Q: The target is a glycerol-3-phosphate responsive antiterminator from Chloroflexota: MLIQSRRSLLTTLSQCKIIPIVESRVQFTQVFDSKHVNSVLLRHCNLFDFTNLLNDAHRRKLSVYVNVDHIDGIHADAAGLRYLAEYLQVTGVISTYPRILSQGKSFGLETIQRVFAADSTGLEMALESVDTQFVDILDISPGLVTPYITTQITKPFPLPFIASGLIQTPQQVQAVLRSGAIGVAVSRPELWL

The starting minibinder is: DDDDDDDDDDSSERLLRFLQGTVEIAKSAGLIDDDEGKKIVNKFEKYKKDGYSSSELKDKFFS

Computed backbone of the complex, before any changes:
Amino acid sequence: MLIQSRRSLLTTLSQCKIIPIVESRVQFTQVFDSKHVNSVLLRHCNLFDFTNLLNDAHRRKLSVYVNVDHIDGIHADAAGLRYLAEYLQVTGVISTYPRILSQGKSFGLETIQRVFAADSTGLEMALESVDTQFVDILDISPGLVTPYITTQITKPFPLPFIASGLIQTPQQVQAVLRSGAIGVAVSRPELWL
Amino acid sequence: DDDDDDDDDDSSERLLRFLQGTVEIAKSAGLIDDDEGKKIVNKFEKYKKDGYSSSELKDKFFS
């Protein structure tokens, strides 16, 4: 059970590697002004406020990912994950918790495991524990340090990865992409193109 | 008497140490300068002083 009629983030990012991070309706509508962006990451927002914007995003074929560790209006239990997948029809979820991702995948969500890159040893241990049966993509945080941390690990990443956190400039975005990230999640609208 | 507050303060303190380590790595790798590093840490301390929880701080700095 790999992909159930949803486009993968890997495919979506082949044309534009920037993932806007959106925390408000105003920011969400700003994403619609960018003609190159094909995905969006929602966090720290109330899902009841977003229903119409999600419909607009679906009409534009914009892939929508939700950070369920930091979202209002829903618990990341079985009912909440089913609601995200079946009613809101989001494309996928991001979480630090493998149990949430395993459950989300059973509902057809693409799953992104956030991994904190405290140092190269801690990162390697976390990567060794990733269950690739249930996780589709890694999210390495803080993304700013991936150009350095990736030179320090001794084993290849077990999955494609995106990077998020503390990325503020186009030069930092490019450095992160050169480190092997398939995409970069950024909160500054100036970076959304 | 500090049970709930100690758990959140411990989490915020661990996040601060993690952030400081991240900043030092980024500085040594030439990804940010000293002033950029200070601004990141000072912003974290300001949000913590303003009463943001460890969960909110993690979301603001590491998502």

A: All structures and outcomes here are computed predictions, and none is confirmed by experiment.

Q: The first mutant changes the binder by Leu31→Asn/Ile32→Ser/Lys58→Tyr/Asp59→His. What does that do?

A: Loop residues Leu31 and Ile32 rest on the target's Leu144, with Leu31 also reaching Pro147. In helix 3, Asp59 hydrogen-bonds to the target's Arg43 and His44, while Lys58 has no lasting partner. The mutant ranks far worse, with no reliable placement on the target. Putting polar groups on a hydrophobic patch may contribute, but the four effects cannot be separated.

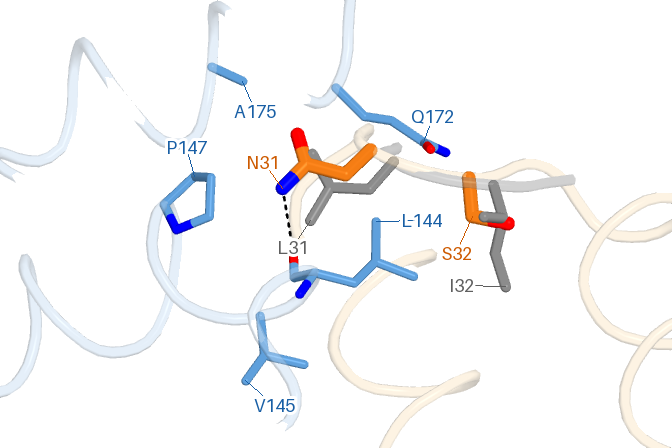
Leu31→Asn/Ile32→Ser near the target's Leu144 and Pro147, with old side chains gray, new ones orange and target residues blue. Each close-up shows one of several predicted models, with close polar atoms joined by dashes; only those that persist from model to model count as bonds in the text.

Q: What about Ser55→Ala?

A: Ser55, in helix 3, makes no consistent contact with the target. Predicted binding is unchanged. Alanine finds no partner either, so the starting design remains the template.

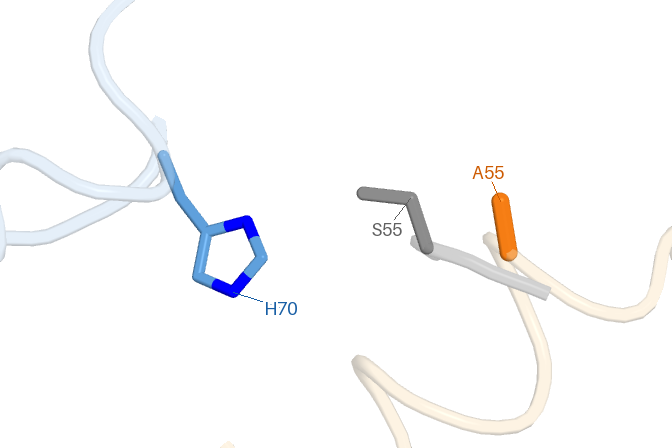
Ser55→Ala beside the target's His70.

Q: And Thr22→Ser, in helix 1?

A: Thr22 sits against the target's Pro142. The mutant ranks better and becomes the template. Serine only grazes the target's Pro142, Val145 and Leu166, and the binder's Ala29 loses its packing against Tyr148. The contacts don't explain the gain, though dropping a methyl group may ease crowding.

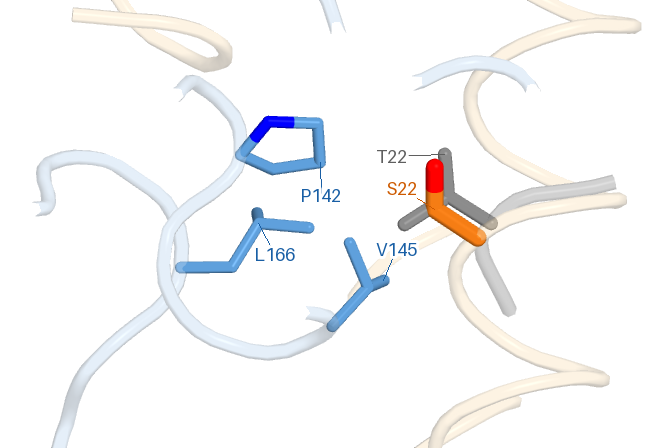
Thr22→Ser near the target's Pro142, Val145 and Leu166.

Q: How does Phe18→Tyr/Glu56→Gln/Phe61→Asn/Phe62→Met fare?

A: Phe18, in helix 1, covers the target's Phe116, Ala117 and Ala118. In helix 3, Glu56 meets the target's His44, Phe61 brushes Gly165 and Leu166, and Phe62 lies against Phe116 and Pro142. The combination is expected to hurt badly, and no dependable complex emerges. Altering three phenylalanines probably disrupts hydrophobic packing, though no single substitution can be blamed.

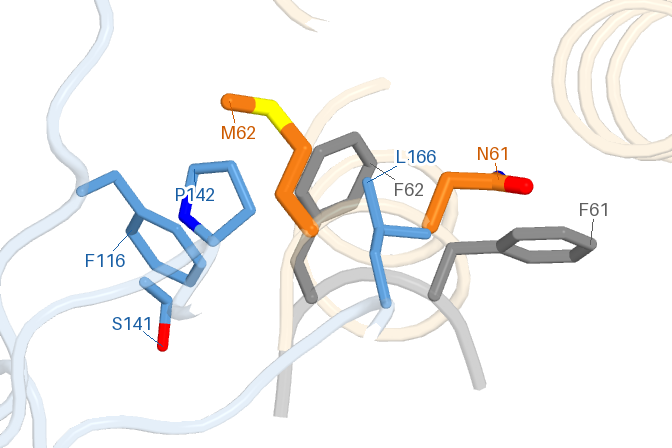
Phe61→Asn/Phe62→Met with the target's Phe116, Pro142 and Leu166.

Q: What happens with Ser28→Lys/Lys60→Asp?

A: Ser28, in helix 1, has no regular partner, and Lys60, in helix 3, forms a salt bridge with the target's Glu23. The modelled interaction gets much stronger, making this the template. Asp60 hydrogen-bonds to the target's His44 but puts a like charge near Glu23, while Lys28 makes no firm contact. The new bond may help, but the contacts hardly account for so large a gain, and neither substitution is tested alone.

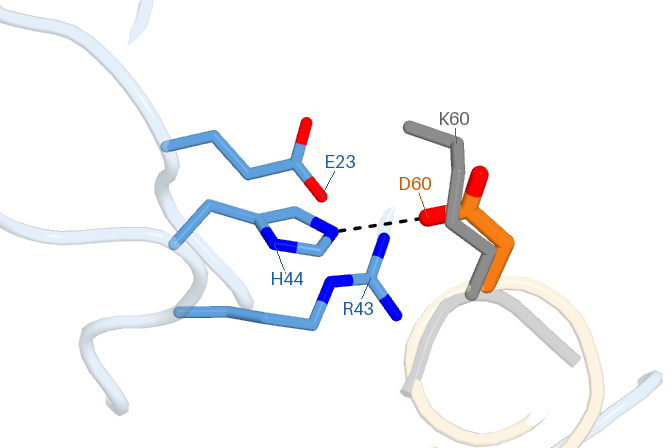
Lys60→Asp near the target's Glu23, Arg43 and His44.

Q: And Ser53→Thr/Ser55→Ala/Glu56→Arg/Ser63→Thr?

A: In this template, Ser55 hydrogen-bonds to the target's His70 and the terminal Ser63 to Arg43, while Ser53 and Glu56 lack stable contacts. The mutant ranks about the same and is not kept. Arg56 pairs with the target's Glu23, and Thr63 adds packing against Arg114 and Phe116. However, the binder's residues 55, 60 and 62 lose hydrogen bonds, so gains and losses may cancel.

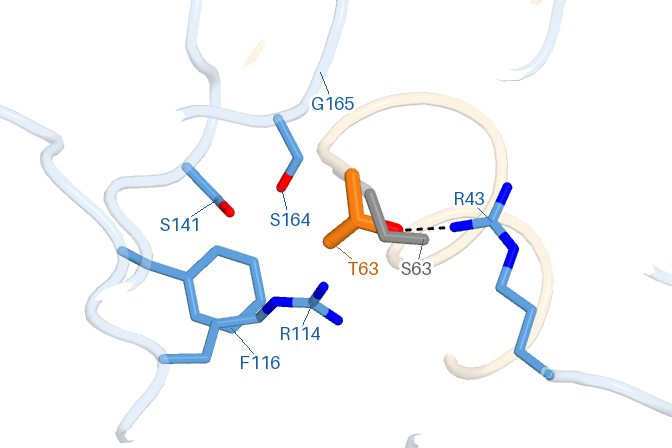
Ser63→Thr among the target's Arg43, Arg114 and Phe116.

Q: What comes of Leu15→Ala/Phe18→Tyr/Ala26→Leu/Ser55→Glu?

A: Leu15 has no settled target contact. Phe18 spans the target's Phe116, Ala117, Ala118 and Pro142, Ala26 meets Leu144, and Ser55 bonds to His70. Predicted binding is greatly reduced. Tyr18 keeps only the target's Phe116 and Ala118, Leu26 also reaches Val145, and Glu55 touches His70 without the bond. The binder's Leu19 and Leu31 lose contacts too, suggesting that the bulkier side chains shift helix 1, though the cause is not isolated.

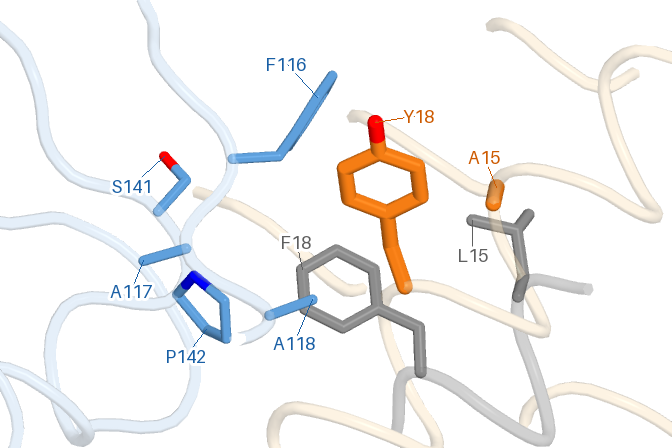
Leu15→Ala/Phe18→Tyr with the target's Phe116, Ala118 and Pro142.

Q: What does Phe18→Leu do by itself?

A: It replaces the ring lying across that same patch, from the target's Phe116 to Pro142. The mutant ranks lower. Leucine holds the target's Phe116 and Ala118 but not Ala117 or Pro142, which the binder's Ser22 now engages. The smaller side chain probably covers this surface less well.

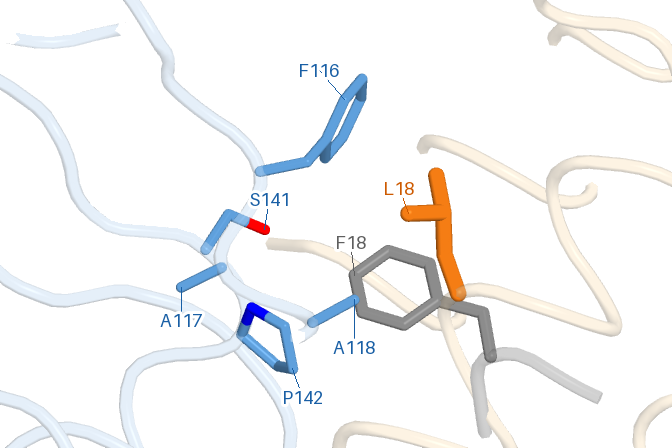
Phe18→Leu against the target's Phe116, Ala117, Ala118 and Pro142.

Q: And Asp9→Ala/Phe18→Leu?

A: Asp9, early in helix 1, has no target partner, and Phe18 sits as before. The modelled interaction gets weaker. Ala9 stays out of the interface, and Leu18 again reaches only the target's Phe116 and Ala118, so the leucine is the likely cause.

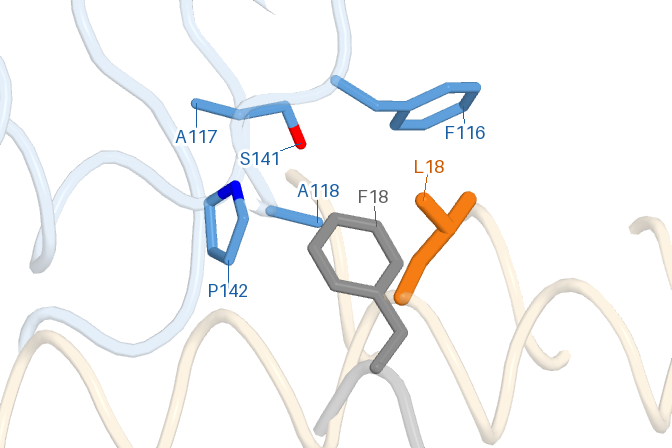
Phe18→Leu near the target's Phe116, Ala118 and Pro142.

Q: What is predicted for Ile40→Val/Phe62→His?

A: Ile40, in helix 2, lightly touches the target's Leu166. Phe62 presses on the target's Pro142 and bonds through its backbone to Ser141. The mutant ranks far lower and cannot be placed with confidence. The smaller, more polar histidine ring is the likelier cause, although valine's share is unknown.

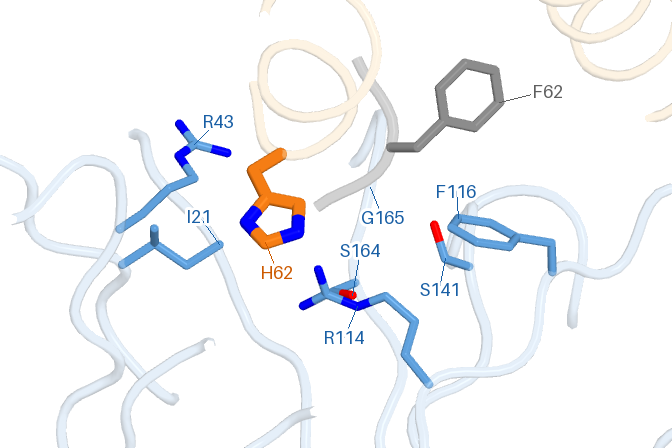
Phe62→His, laid onto the template's pose, near the target's Phe116 and Ser141.

Q: How about Leu31→Ala?

A: Leu31 lies on the target's Leu144 and Pro147, with a backbone hydrogen bond to Gln172. The substitution is expected to hurt. Alanine loses all of these and meets the target's Tyr148 instead. Other binder residues pick up contacts, but apparently cannot replace leucine's hydrophobic reach.

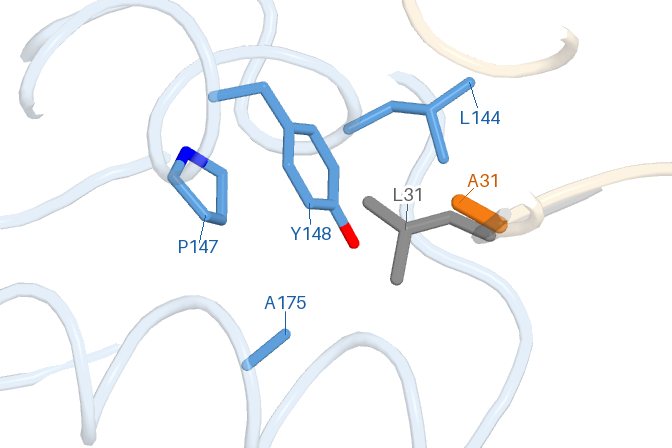
Leu31→Ala beside the target's Leu144, Pro147 and Tyr148.

Q: And Ser63→Asp, at the binder's C-terminus?

A: Ser63 hydrogen-bonds to the target's Arg43 through both backbone and side chain. Predicted binding is sharply reduced. Yet Asp63 forms salt bridges with the target's Arg43 and Arg114 and a backbone bond with Gly165, while the binder's Asp60 loses His44. The contacts don't explain a drop this large. Perhaps stripping water from another carboxylate costs more than the bridges repay.

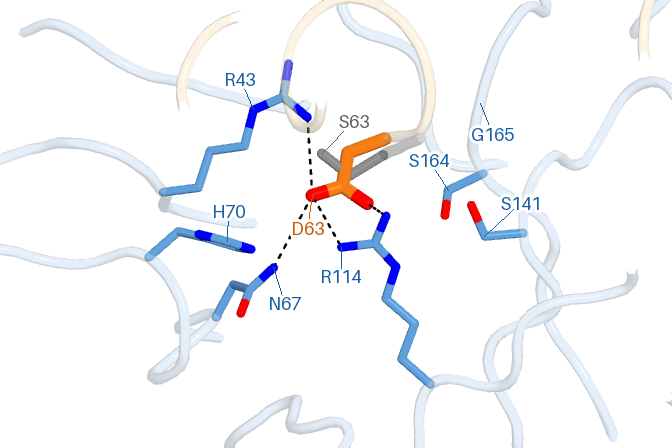
Ser63→Asp with the target's Arg43, Arg114 and Gly165.

Q: What follows from Phe18→Met/Lys58→Asp?

A: Phe18 covers its usual patch, and Lys58 now leans on the target's Phe116. Predicted binding is essentially unchanged, so the template stays. Methionine, like leucine, reaches only the target's Phe116 and Ala118. Asp58 hydrogen-bonds to the target's His70 and forms a salt bridge with Arg114, which may offset the missing ring.

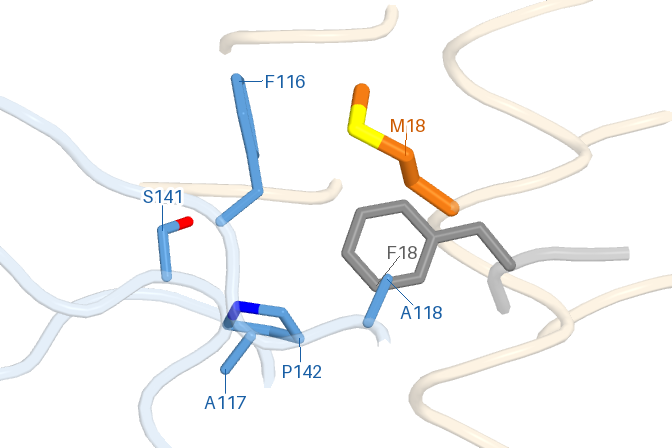
Phe18→Met near the target's Phe116, Ala118 and Pro142.

Q: And Phe18→Leu/Ala29→Gly/Lys58→Asp/Ser63→Thr?

A: Phe18 and Lys58 both contact the target's Phe116, Ala29 skims Tyr148, and Ser63 bonds to Arg43. Predicted binding is improved, and this becomes the template. Asp58 again engages the target's His70 and Arg114, while Thr63 nestles against Ile21, Leu41 and Arg43 and hydrogen-bonds to Arg114. Leu18 holds the target's Phe116 and Ala118, Gly29 still skims Tyr148, and the binder's Ser22 bonds to the backbone of Ala117. Since Leu18 alone ranks lower, the gain presumably comes from the other substitutions or their combination.

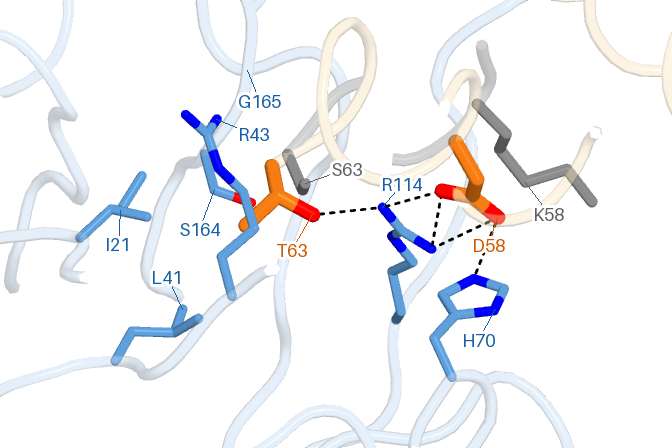
Lys58→Asp/Ser63→Thr with the target's Ile21, Leu41, Arg43, His70 and Arg114.

Q: What does Phe62→Arg do?

A: Phe62 fits against the target's Phe116, Ser141 and Pro142, its backbone bonding to Ser141 and Ser164. The mutant ranks much worse, with no trustworthy binding position. A long, charged side chain probably cannot stand in for the ring in this largely hydrophobic spot.

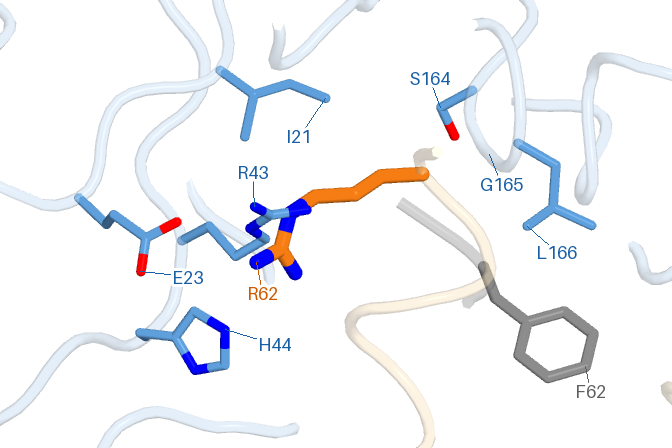
Phe62→Arg, laid onto the template's pose, near the target's Ser164, Gly165 and Leu166.

Q: How does Ser22→Gly/Asp58→Gln compare?

A: Ser22 bonds to the backbone of the target's Ala117 and touches Pro142, while Asp58 links His70 and Arg114. The mutant ranks level with the template and is not adopted. Glycine makes only glancing contacts, but Gln58 hydrogen-bonds to both of aspartate's partners and adds packing against the target's Phe116. This suggests that position 58 can manage without a charge.

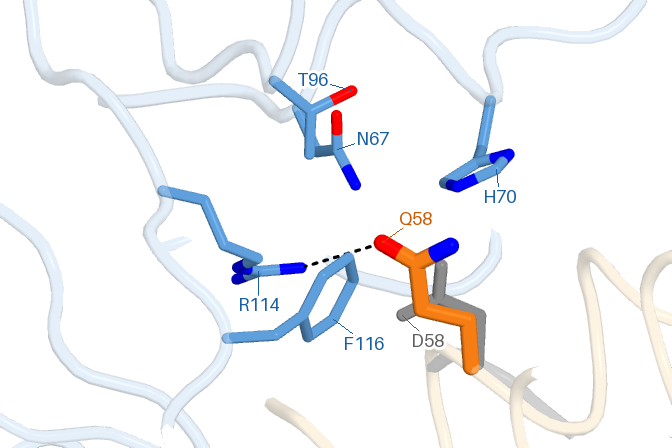
Asp58→Gln among the target's His70, Arg114 and Phe116.

Q: And Phe62→Glu?

A: This replaces the ring seated against the target's Phe116, Ser141 and Pro142. It is expected to hurt severely, and the binder has no credible placement. With either charge giving this result, the site seems to need a large nonpolar side chain.

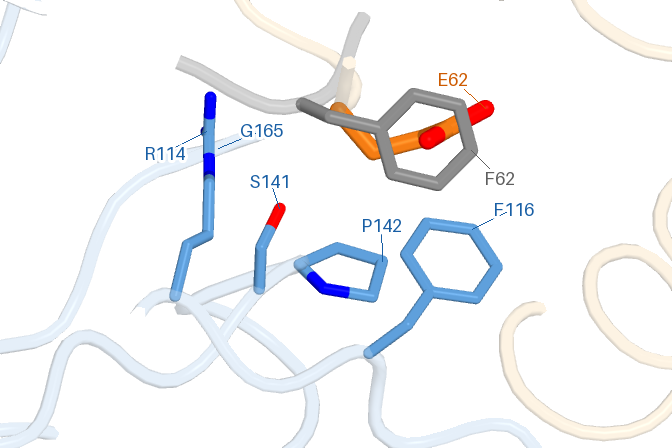
Phe62→Glu near the target's Arg114, Phe116 and Pro142.

Q: Which design ranks highest overall?

A: The one carrying Phe18→Leu/Thr22→Ser/Ser28→Lys/Ala29→Gly/Lys58→Asp/Lys60→Asp/Ser63→Thr. It ranks far higher than the starting design, and its interface is predicted with confidence.

Its sequence is: DDDDDDDDDDSSERLLRLLQGSVEIAKKGGLIDDDEGKKIVNKFEKYKKDGYSSSELDDDFFT

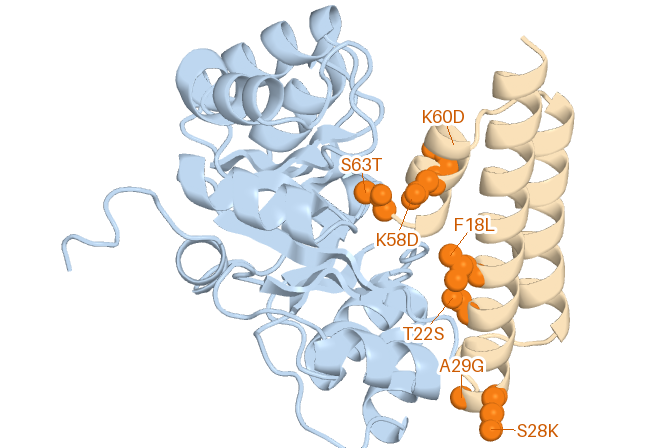
The final complex, with the target pale blue, the binder pale orange and side chains that differ from the start as orange spheres.

Q: What does this target want from a binder?

A: The predictions favor a hydrophobic anchor with polar contacts beside it. The anchor is the binder's Phe62, against the target's Phe116 and Pro142, and every mutant that replaces it loses a reliable placement. The binder's Ile25 and Leu31 cover the target's helical patch from Val145 to Ile149. Position 18 suits a large nonpolar residue over the target's Phe116 and Ala118: phenylalanine outranks leucine in isolation, though leucine is tolerated in the final combination. At position 22, the small serine is favored over threonine.

Along helix 3, the binder's Ser55, Asp58, Asp59 and Asp60 supply hydrogen bonds to the target's Arg43, His44 and His70, with aspartate or glutamine at 58 also reaching Arg114. Position 63 suits a small neutral residue, serine or threonine.

The predictions argue against a charge at 62, aspartate at 63 and shortening Leu31 to alanine. Tyrosine at 18 is also suspect, though it appears only alongside other substitutions. Added salt bridges are no guarantee of stronger predicted binding here.